# Redesigning a nanobody against a thioredoxin domain-containing protein

Our target is a thioredoxin domain-containing protein from an Acidobacteriota bacterium, and the binder is a nanobody.

Target sequence: MRFLATTVILLGLAIHAFAGENLKLNPRLDYTSDSEDGPLITGDKMEAGAVAGKPAYIILYQEGCYNSKRQARRTVSLYEKYKGQVQFVVIDLDRYLSPAQQGLRKKYFHGIIPHVVVVDKSGAALYDADGEVDESIISGLLDKALQ

Starting nanobody, the first running best: EVQLLESGGGLVQAGDSLRLSCAASGRTSSIFMVGWFRQAPGKEREFVAAIIWNLDITYYADSVKGRFTISRDNAKNTVYLQMNSLKPEDTAIYYCAAHRNGRGLNPEREDSYDYWGQGTQVTVSS

Modelled complex:
């Protein structure tokens, strides 16, 4: 008598490869004016969306926008604080958007930049608003979402 | 629209406590944050404290940390400012203000708040 043993191979790597990594400001831009164009935030896996099970910070921005430049600075600062714990999704509306990013734009973006969203582990929005938002508000929300 | 009504101000002596109330009415589901500001005679209005309406996340000016506590009664649409160990320099008109959901926010900036109460006077004598 032999049991059928089904070996379930868990693809654990798929869980680990899901958000912007090594995020930094673009060193070629002047973040004190609206006179220069280019991606405001650079890094790896910039095409990523958010996945369930971790909180996420999402920014939608356009290049050359001074308000977006200020929020990009806050975004990189938050990334340094929360990397590894929080997913960072960076959507440059002037560049190619992945299918996941198109879904997030359709869900949250209403035409005013920058737009910031914070979701908890379940994907529920704790914050969803147009315009710049102070780093301390976002830190408070992320700390709550990590509890 | 949202209407805000402060109460609980008055004249007290240094070292006393007071509790201010900010009762919200109207479309209160649009509120994300409530803040307290104050304006002393001859000075600009300054931030005191703020609370995120539904999450109990609080912010305080350094001058009031450890003495003032902001809180909310979920059932009454009311935010409180408990002011302990009052000093003469706490003398001011105290205003509550509300920031509506869907807008960016700096909790310490007046221009982040969409609705304002009329203010309540707090006077602390030595």
């Amino acid at each position: 008598m032999r049991f059928l043993a089904t070996t379930v191979i868990l693809l654990g790597l798929a869980i680990h490869a899901f958000a912007g990594e090594n995020l930094k400001l673009n060193p070629r831009l002047d973040y004190t004016s609206d006179s220069e164009d280019g991606p405001l935030i650079t890094g790896d896996k910039m095409e990523a969306g958010a996945v369930a099970g971790k909180p996420a910070y999402i920014i939608l921005y356009q290049e050359g926008c001074y308000n977006s430049k200020r929020q990009a600075r806050r975004t990189v600062s938050l990334y340094e604080k929360y990397k590894g714990q929080v997913q960072f999704v960076v959507i440059d509306l002037d560049r190619y958007l992945s299918p996941a990013q198109q879904g997030l734009r359709k869900k949250y973006f209403h035409g005013i930049i920058p737009h910031v969203v914070v979701v908890d582990k379940s994907g529920a929005a704790l914050y969803d608003a147009d315009g710049e938002v102070d780093e301390s508000i976002i830190s408070g929300l992320l700390d709550k979402a990590l509890q | 629209e949202v209407q805000l009504l402060e109460s609980g101000g008055g004249l007290v002596q240094a070292g006393d406590s007071l509790r201010l109330s900010c009762a919200a009415s109207g479309r209160t589901s649009s509120i994300f944050m409530v803040g307290w500001f104050r304006q002393a005679p001859g000075k600009e209005r300054e931030f005191v404290a703020a609370i995120i309406w539904n999450l109990d996340i609080t912010y305080y000016a350094d001058s009031v940390k450890g003495r003032f506590t902001i809180s909310r009664d979920n059932a009454k649409n009311t935010v409180y400012l408990q002011m302990n160990s009052l000093k003469p320099e706490d003398t001011a008109i105290y205003y509550c203000a509300a920031h509506r959901n869907g807008r960016g926010l700096n909790p310490e900036r007046e221009d982040s708040y969409d609705y304002w109460g009329q203010g309540t006077q707090v006077t602390v004598s030595s």

Residues are numbered sequentially along each chain. Every structure and every outcome here is computed from modelled interfaces; nothing has been measured in an experiment.

## Design 1: L55T and G102A

We begin with two mutations in the nanobody. Leu55, in CDR2, only grazes Leu141 and Lys144 of the target. Gly102, in CDR3, pairs backbone to backbone with the target's Asp130 through a hydrogen bond. Threonine makes position 55 more polar; alanine gives position 102 a small side chain. What would you guess?

The modelled interface deteriorates, and the running best stays as it is. The model offers no placement we can trust, so there are no new contacts to read. The added methyl at 102 may be unwelcome beside the target, but L55T came along too, and the two can't be separated.

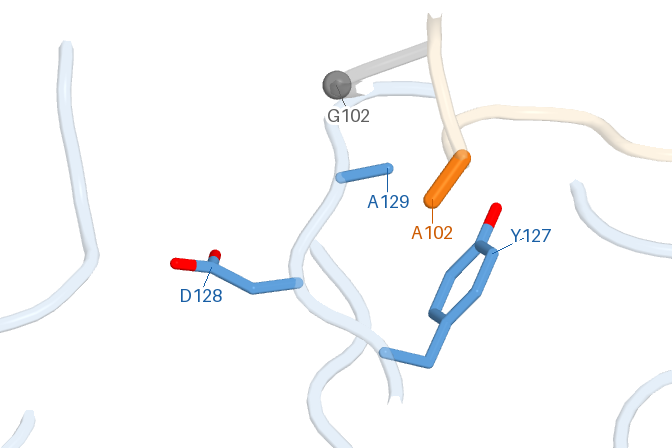
Close-up of G102A laid onto the earlier design's pose, with the old side chain in gray, the new one in orange, and the target's Tyr127, Asp128 and Ala129 in blue. These views use one predicted model apiece and draw its polar contacts as dashes; the discussion ignores those that don't recur across predictions.

## Design 2: L55G and N106L

Position 55 changes again, this time to glycine, which removes the side chain altogether. Alongside it, Asn106 in CDR3, which packs against the target's Asp134, becomes leucine. That swaps a polar side chain for a greasy one.

Again the modelled interface deteriorates, and we keep the running best. The binding pose is too uncertain to say what either new residue touches. Losing the leucine side chain at 55 may cost some hydrophobic contact, but this pair doesn't tell us which mutation matters.

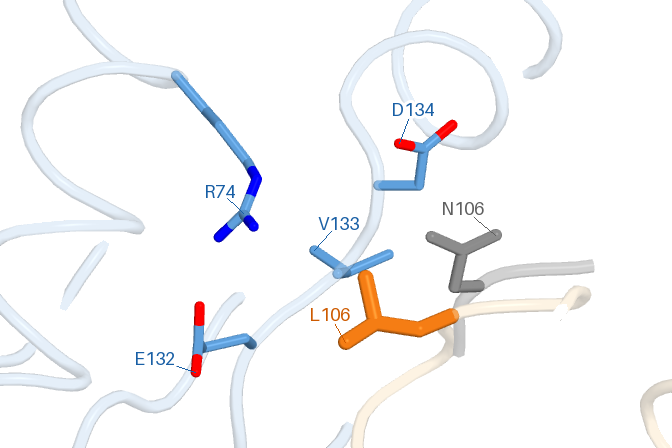
Close-up of N106L with the target's Arg74, Glu132, Val133 and Asp134.

## Design 3: L105F

Now a single mutation. Leu105 sits in the middle of CDR3. Its backbone hydrogen-bonds with the backbones of the target's Glu132 and Asp134, while its side chain packs on Ile137. Phenylalanine is also hydrophobic, but larger and aromatic. Is that an upgrade?

Not according to the prediction: the modelled interface is worse, and the mutation is dropped. No reliable pose comes back, so the fate of those contacts is unknown. The likeliest reading is that the aromatic ring is too bulky for this spot.

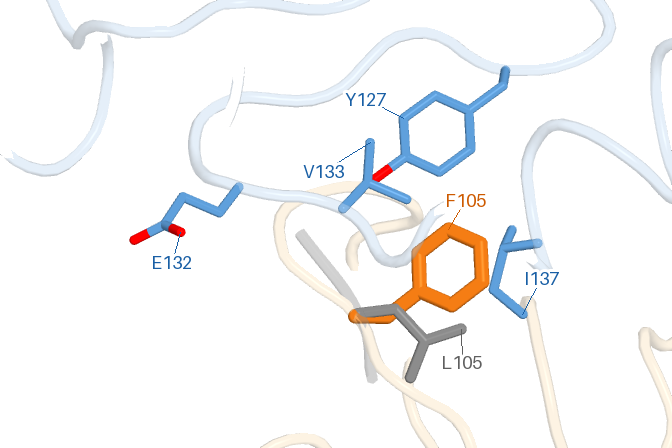
Close-up of L105F laid onto the earlier design's pose, with the target's Tyr127, Glu132, Val133 and Ile137.

## Design 4: G102D and N106M

Two familiar CDR3 positions return. Gly102 still has its backbone pairing with the target's Asp130, and Asn106 still packs on Asp134. The mutations bring in a negative charge at 102 and a long, flexible, nonpolar side chain at 106.

This time the modelled interface improves, and both mutations are carried forward. Asp102 loses the backbone hydrogen bond and merely brushes Ala129 and Asp130. Met106, meanwhile, packs on Glu132, Val133 and Asp134, a wider footprint than asparagine had. Methionine's length is the plausible source of the gain, though the pair was never split.

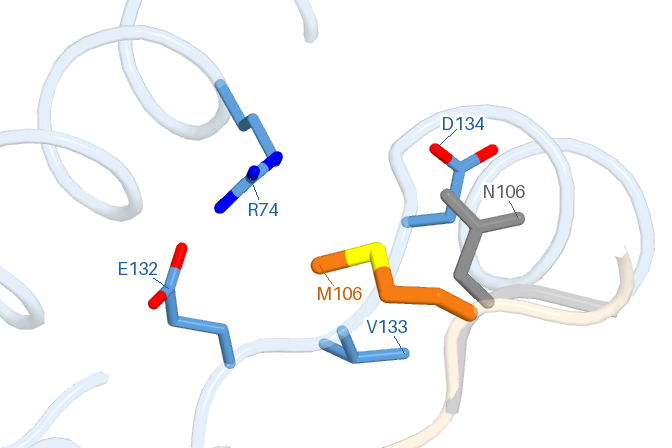
Close-up of N106M with the target's Arg74, Glu132, Val133 and Asp134.

## Design 5: L105P

Back to Leu105, which in the running best still hydrogen-bonds through its backbone to Glu132 and Asp134 of the target and packs on Ile137. Proline is nonpolar too, but its ring makes the backbone rigid.

The modelled interface deteriorates, so leucine stays. Pro105 actually packs on more of the target: Tyr127, Val133 and Ile137. But it keeps only the backbone hydrogen bond with Asp134, losing the one with Glu132, and the nanobody's Met33 no longer packs on Ile137. The lost hydrogen bond probably outweighs the extra packing.

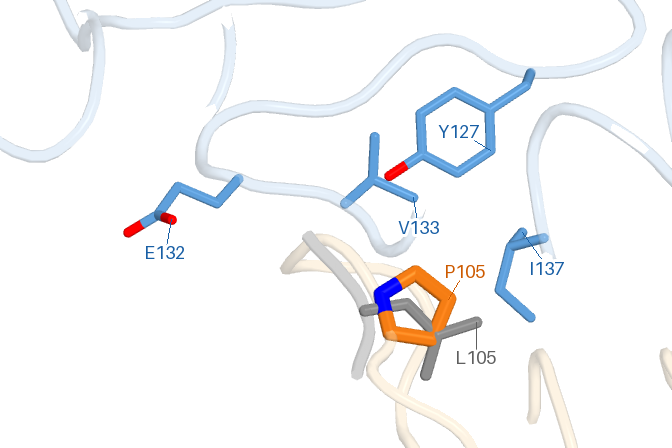
Close-up of L105P with the target's Tyr127, Glu132, Val133 and Ile137.

## Design 6: G104L

Gly104, also in CDR3, makes a backbone-to-backbone hydrogen bond with the target's Asp130. It has no side chain. Leucine would add a sizeable hydrophobic one. Would you expect new packing, or trouble?

The answer is trouble: the modelled interface deteriorates sharply, and the running best is unchanged. The model no longer settles on a dependable pose. With only one mutation here, the blame is clear, and the probable cause is size, since leucine puts bulk where there was none.

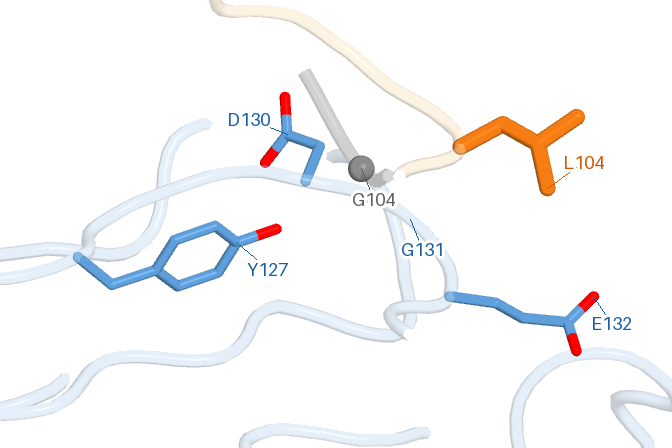
Close-up of G104L with the target's Tyr127, Asp130, Gly131 and Glu132.

## Design 7: P107L

Next along CDR3 is Pro107, which packs on Asp134 and Ile137 of the target. Leucine keeps the position hydrophobic but exchanges a compact ring for a longer, more flexible side chain.

The modelled interface improves greatly, and P107L joins the running best. Leu107 packs on Ile137, and its backbone now hydrogen-bonds to Asp134. Neighbors gain as well: Tyr59 of the nanobody adds a hydrogen bond to the backbone of Ile137, and Met106 now packs on Arg74. A flexible hydrophobic residue seems to suit this position better than a rigid one.

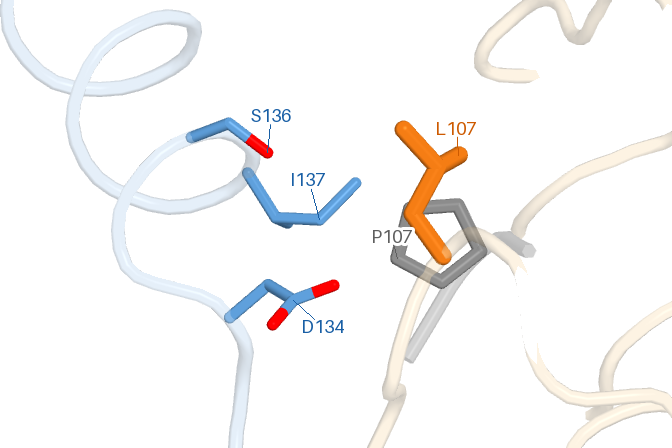
Close-up of P107L with the target's Asp134, Ser136 and Ile137.

## Design 8: I52F and Y59L

We move to CDR2. Ile52 packs on the target's Leu141. Tyr59 does more: its side chain hydrogen-bonds to the backbones of Ser136 and Ile137 and packs on both residues. The mutations put a larger aromatic at 52 and a purely hydrophobic side chain at 59.

The modelled interface becomes far worse, and neither mutation is kept. Phe52 reaches both Ile137 and Leu141, so that side looks busier. Leu59, however, packs only on Ser136 and has no hydrogen bonds. Leucine's lack of a polar group is a reasonable suspect, but the pair alone can't prove it.

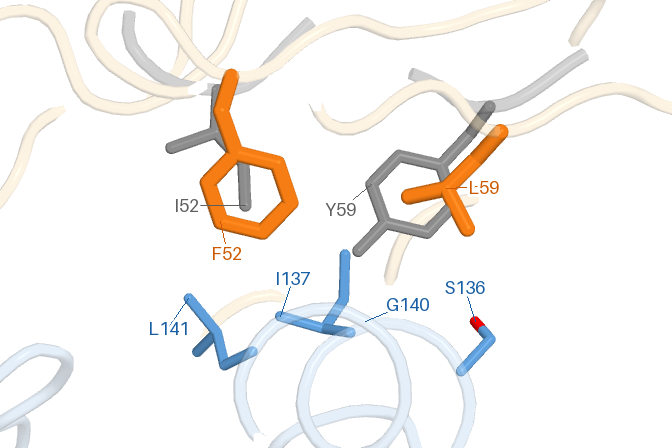
Close-up of Y59L and I52F with the target's Ser136, Ile137, Gly140 and Leu141.

## Design 9: I57V and N101S

Ile57, in CDR2, packs on Gly140, Leu141 and Lys144 of the target's helix. Asn101, in CDR3, lightly touches Asp128 and Ala129. Both mutations are modest: valine is slightly smaller than isoleucine, and serine is smaller than asparagine but still polar.

The modelled interface holds steady, with no real change either way, so the running best stays. Val57 keeps Gly140 and Lys144 but gives up Leu141. Ser101 has the same light touches as before. Tyr59 loses its hydrogen bond to Ser136. Such similar side chains may simply be near-equivalents here.

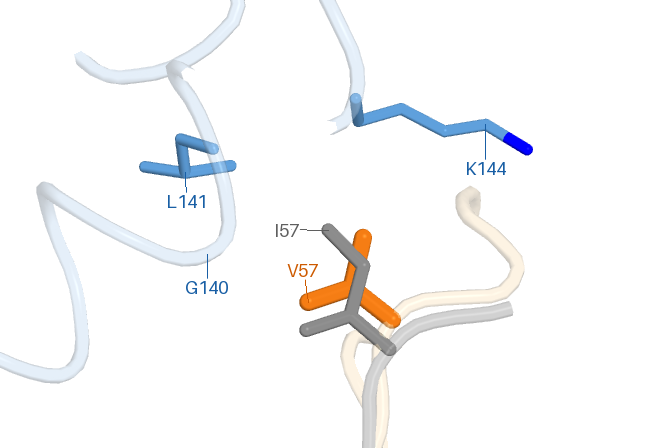
Close-up of I57V with the target's Gly140, Leu141 and Lys144.

## Design 10: Y59L

Here is the test we wanted after design 8: Y59L by itself. In the running best, Tyr59 hydrogen-bonds to the backbones of the target's Ser136 and Ile137 and packs on both.

The modelled interface again deteriorates badly, and tyrosine stays. Leu59 still packs on both Ser136 and Ile137, so contact with the surface survives. What vanishes is the pair of hydrogen bonds, which leucine's side chain can't make. That is the likely cost, and this mutation alone is enough for a large predicted loss.

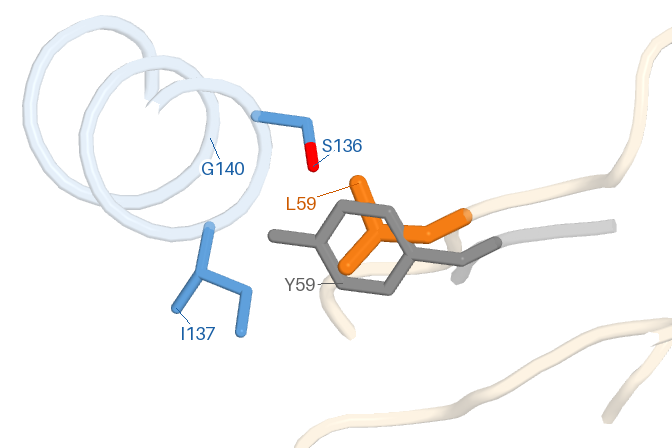
Close-up of Y59L with the target's Ser136, Ile137 and Gly140.

## Design 11: D56K and L105Y

Asp56, in CDR2, has no steady contact with the target; lysine reverses its charge. Leu105 has its two backbone hydrogen bonds, with Glu132 and Asp134, and its packing on Ile137. Tyrosine brings an aromatic ring with a hydroxyl.

The modelled interface is much worse, and we stay with the running best. Yet Tyr105 shows the same contacts as leucine, and Lys56 still touches nothing steadily. Tyr59 loses its hydrogen bond to Ser136, but that also happened in design 9 without harm. The contacts don't explain this drop; tyrosine's extra bulk is only a possibility.

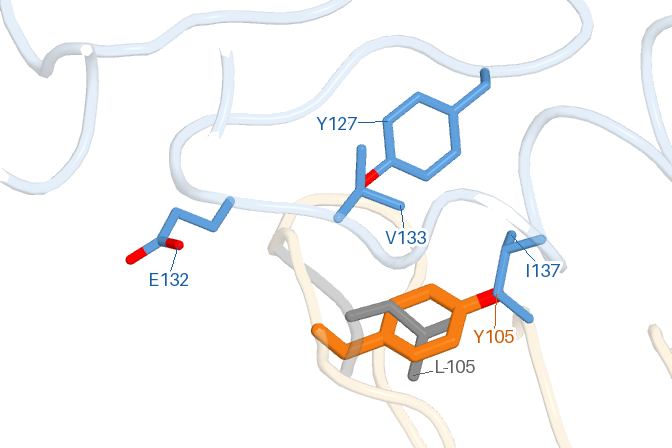
Close-up of L105Y with the target's Tyr127, Glu132, Val133 and Ile137.

## Design 12: Y59F and L107I

Phenylalanine at 59 is tyrosine without the hydroxyl, the group behind its hydrogen bonds to the target's Ser136 and Ile137 backbones. At 107, leucine packs on Ile137 and hydrogen-bonds through its backbone to Asp134; isoleucine is the same size but branched differently.

The modelled interface deteriorates, and both mutations are set aside. Phe59 still packs on Ser136 and Ile137, without the hydrogen bonds. Ile107 keeps its backbone hydrogen bond and packs on Asp134 as well as Ile137. The missing hydroxyl is the more visible loss, though the two mutations aren't separated.

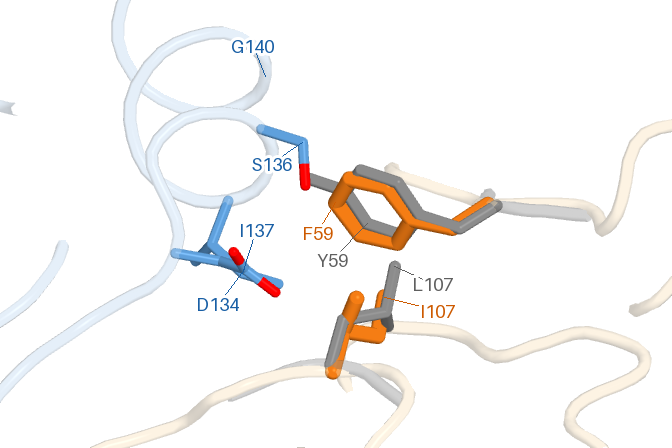
Close-up of Y59F and L107I with the target's Asp134, Ser136, Ile137 and Gly140.

## Design 13: Y59N and L107A

The same two positions, with more drastic changes. Tyr59, with its hydrogen bonds and packing on Ser136 and Ile137, becomes a small polar asparagine. Leu107, which packs on Ile137 and has its backbone hydrogen bond to Asp134, shrinks to alanine.

A large deterioration in the modelled interface follows, and the running best survives. No trustworthy pose emerges. Both mutations strip away hydrophobic bulk facing the target's Ile137, which probably hurts, but we can't divide the damage between them.

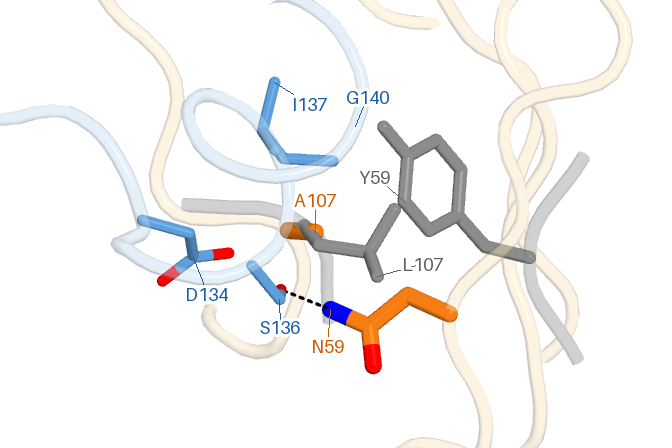
Close-up of Y59N and L107A with the target's Asp134, Ser136, Ile137 and Gly140.

## Design 14: D102K and L105Y

Asp102 only brushes the target's Ala129 and Asp130. Lysine would offer a positive charge to an acidic neighborhood. L105Y comes with it, again replacing a leucine that packs on Ile137 and pairs with Glu132 and Asp134.

Despite that promising charge, the modelled interface deteriorates heavily, and nothing is carried forward. Lys102 does form a salt bridge with Asp128 and a backbone hydrogen bond with Asp130. Tyr105 matches leucine's contacts, while Tyr59 loses its hydrogen bond to Ser136. The contact list doesn't account for the fall; tyrosine's size at 105 is again a suspect.

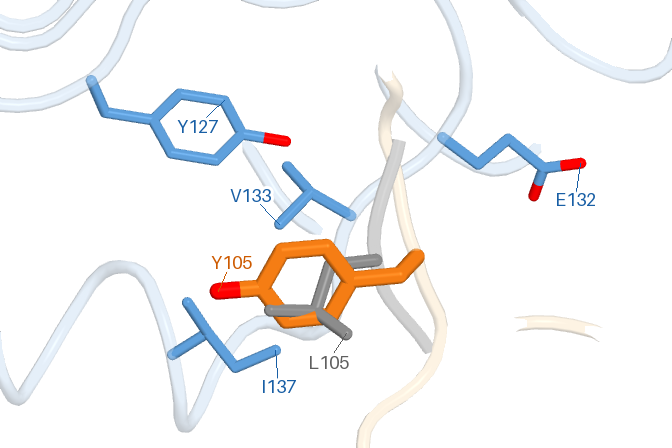
Close-up of L105Y with the target's Tyr127, Glu132, Val133 and Ile137.

## Design 15: F32L and L105Y

Phe32, in CDR1, packs on the target's Tyr127 and Leu141. Leucine is smaller and not aromatic. At 105, tyrosine once more replaces the leucine that packs on Ile137 and pairs with Glu132 and Asp134.

The modelled interface is far worse, and the running best holds. Leu32 keeps Tyr127 but loses Leu141; Tyr105 retains every contact leucine had. Losing phenylalanine's broad ring may contribute. Still, L105Y has now appeared with three different partners, each time with a large predicted loss.

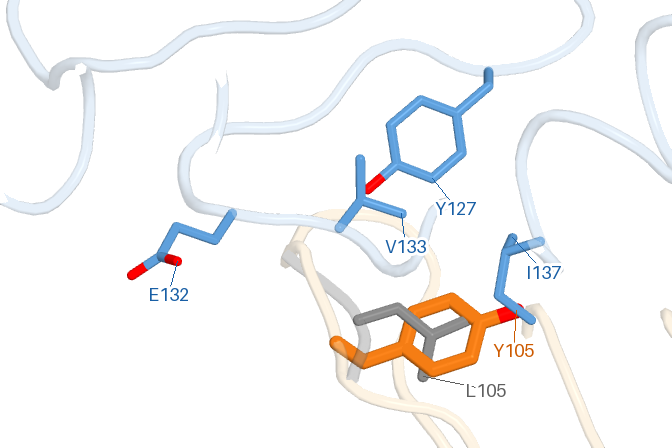
Close-up of L105Y with the target's Tyr127, Glu132, Val133 and Ile137.

## Design 16: D56S and L107W

Asp56, which makes no steady contact, becomes serine. Leu107, with its packing on the target's Ile137 and backbone hydrogen bond to Asp134, becomes tryptophan, the largest side chain available.

The modelled interface deteriorates by a wide margin, so leucine remains. Trp107 looks well connected: it hydrogen-bonds to Asp134 and Ser136 and packs on Asp134 and Ile137. But Ile57 no longer packs on Lys144, and Tyr59 loses its hydrogen bond to Ile137. Tryptophan's bulk may be disturbing its neighbors' contacts.

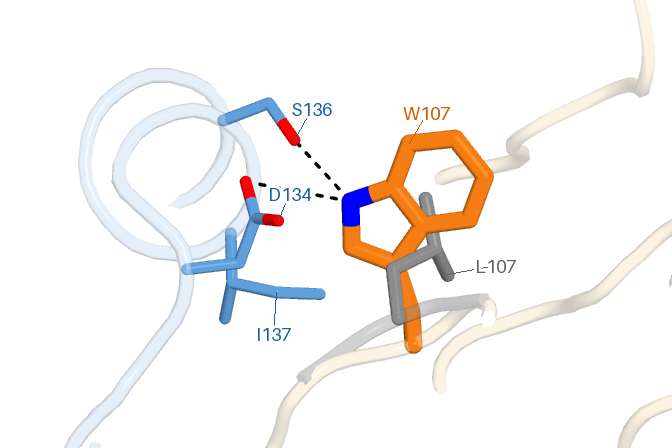
Close-up of L107W with the target's Asp134, Ser136 and Ile137.

## Design 17: L55P and L105R

Leu55 barely reaches the target's Leu141 and Lys144; proline makes it rigid. Leu105, packed on Ile137 and paired with Glu132 and Asp134, becomes arginine, which is long and positively charged.

The modelled interface suffers a large deterioration, and both mutations are dropped. There is no dependable pose to inspect. A charged side chain is a poor replacement for a hydrophobic one against Ile137, which may explain much of it, but L55P could share the blame.

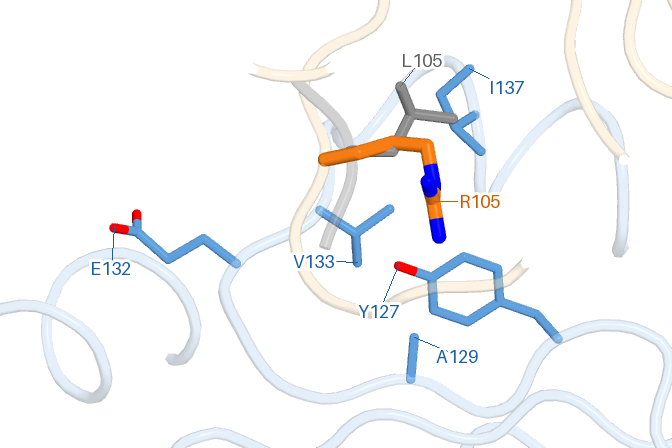
Close-up of L105R laid onto the earlier design's pose, with the target's Tyr127, Ala129, Glu132, Val133 and Ile137.

## Design 18: M33L and D102G

Met33, in CDR1, packs on the target's Ile137; leucine is a shorter hydrophobic. Asp102 grazes Ala129 and Asp130, and the mutation returns it to the original glycine.

The modelled interface improves, and both mutations enter the running best. Leu33 touches Ile137 only lightly, and Tyr59 loses its hydrogen bond to Ser136. Gly102, though, recovers the backbone hydrogen bond with Asp130. Removing a negative charge beside the target's own aspartate plausibly helps, but M33L was not tested alone.

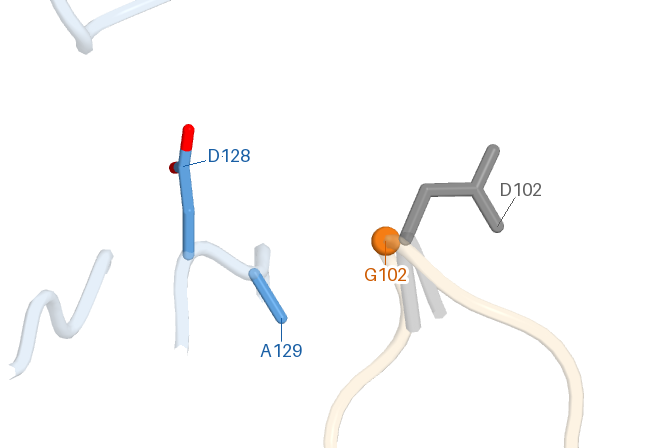
Close-up of D102G with the target's Asp128 and Ala129.

## The best design overall

The last running best is the overall best, and its modelled interface is far better than the starting one. It differs from the start by M33L, N106M and P107L.

Final nanobody: EVQLLESGGGLVQAGDSLRLSCAASGRTSSIFLVGWFRQAPGKEREFVAAIIWNLDITYYADSVKGRFTISRDNAKNTVYLQMNSLKPEDTAIYYCAAHRNGRGLMLEREDSYDYWGQGTQVTVSS

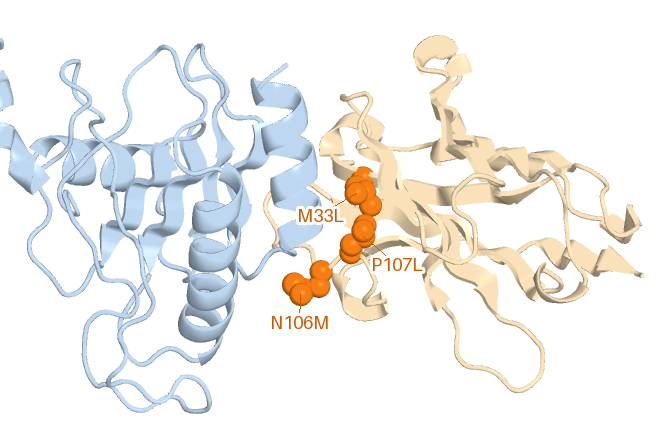
The whole final complex, with the target in pale blue, the binder in pale orange, and the side chains that differ from the start as orange spheres.

## What this target wants from a binder

The predictions favor a CDR3 that pairs with the target's backbone from Asp130 to Asp134 while CDR2 covers the helix beginning near Ser136.

Position 104 should stay glycine: leucine there, on its own, brings a large predicted loss. Glycine also looks best at 102, where it pairs with Asp130, though every mutation there came with a partner.

Position 105 wants leucine. Phenylalanine and proline each fail alone, and tyrosine and arginine fail in company. Notice that tyrosine keeps all of leucine's contacts, so a full contact list doesn't guarantee a good prediction.

At 106, a long, nonpolar methionine is favored, with the caution that it arrived alongside G102D. At 107, leucine clearly beats proline; isoleucine, alanine and tryptophan all appear in worse designs, but never alone.

In CDR2, keep Tyr59. It needs both its ring and its hydrogen-bonding hydroxyl, and Y59L shows that packing alone isn't enough. Position 57 wants a medium-sized hydrophobic, and valine seems to be tolerated. Leu55 is best left alone, since three replacements all sat in losing pairs. In CDR1, an aromatic at 32 facing Tyr127 looks sensible, and leucine at 33 is acceptable.

What should you avoid? Bulk at 104, aromatic or charged side chains at 105, and anything at 59 that can't hydrogen-bond to the helix backbone.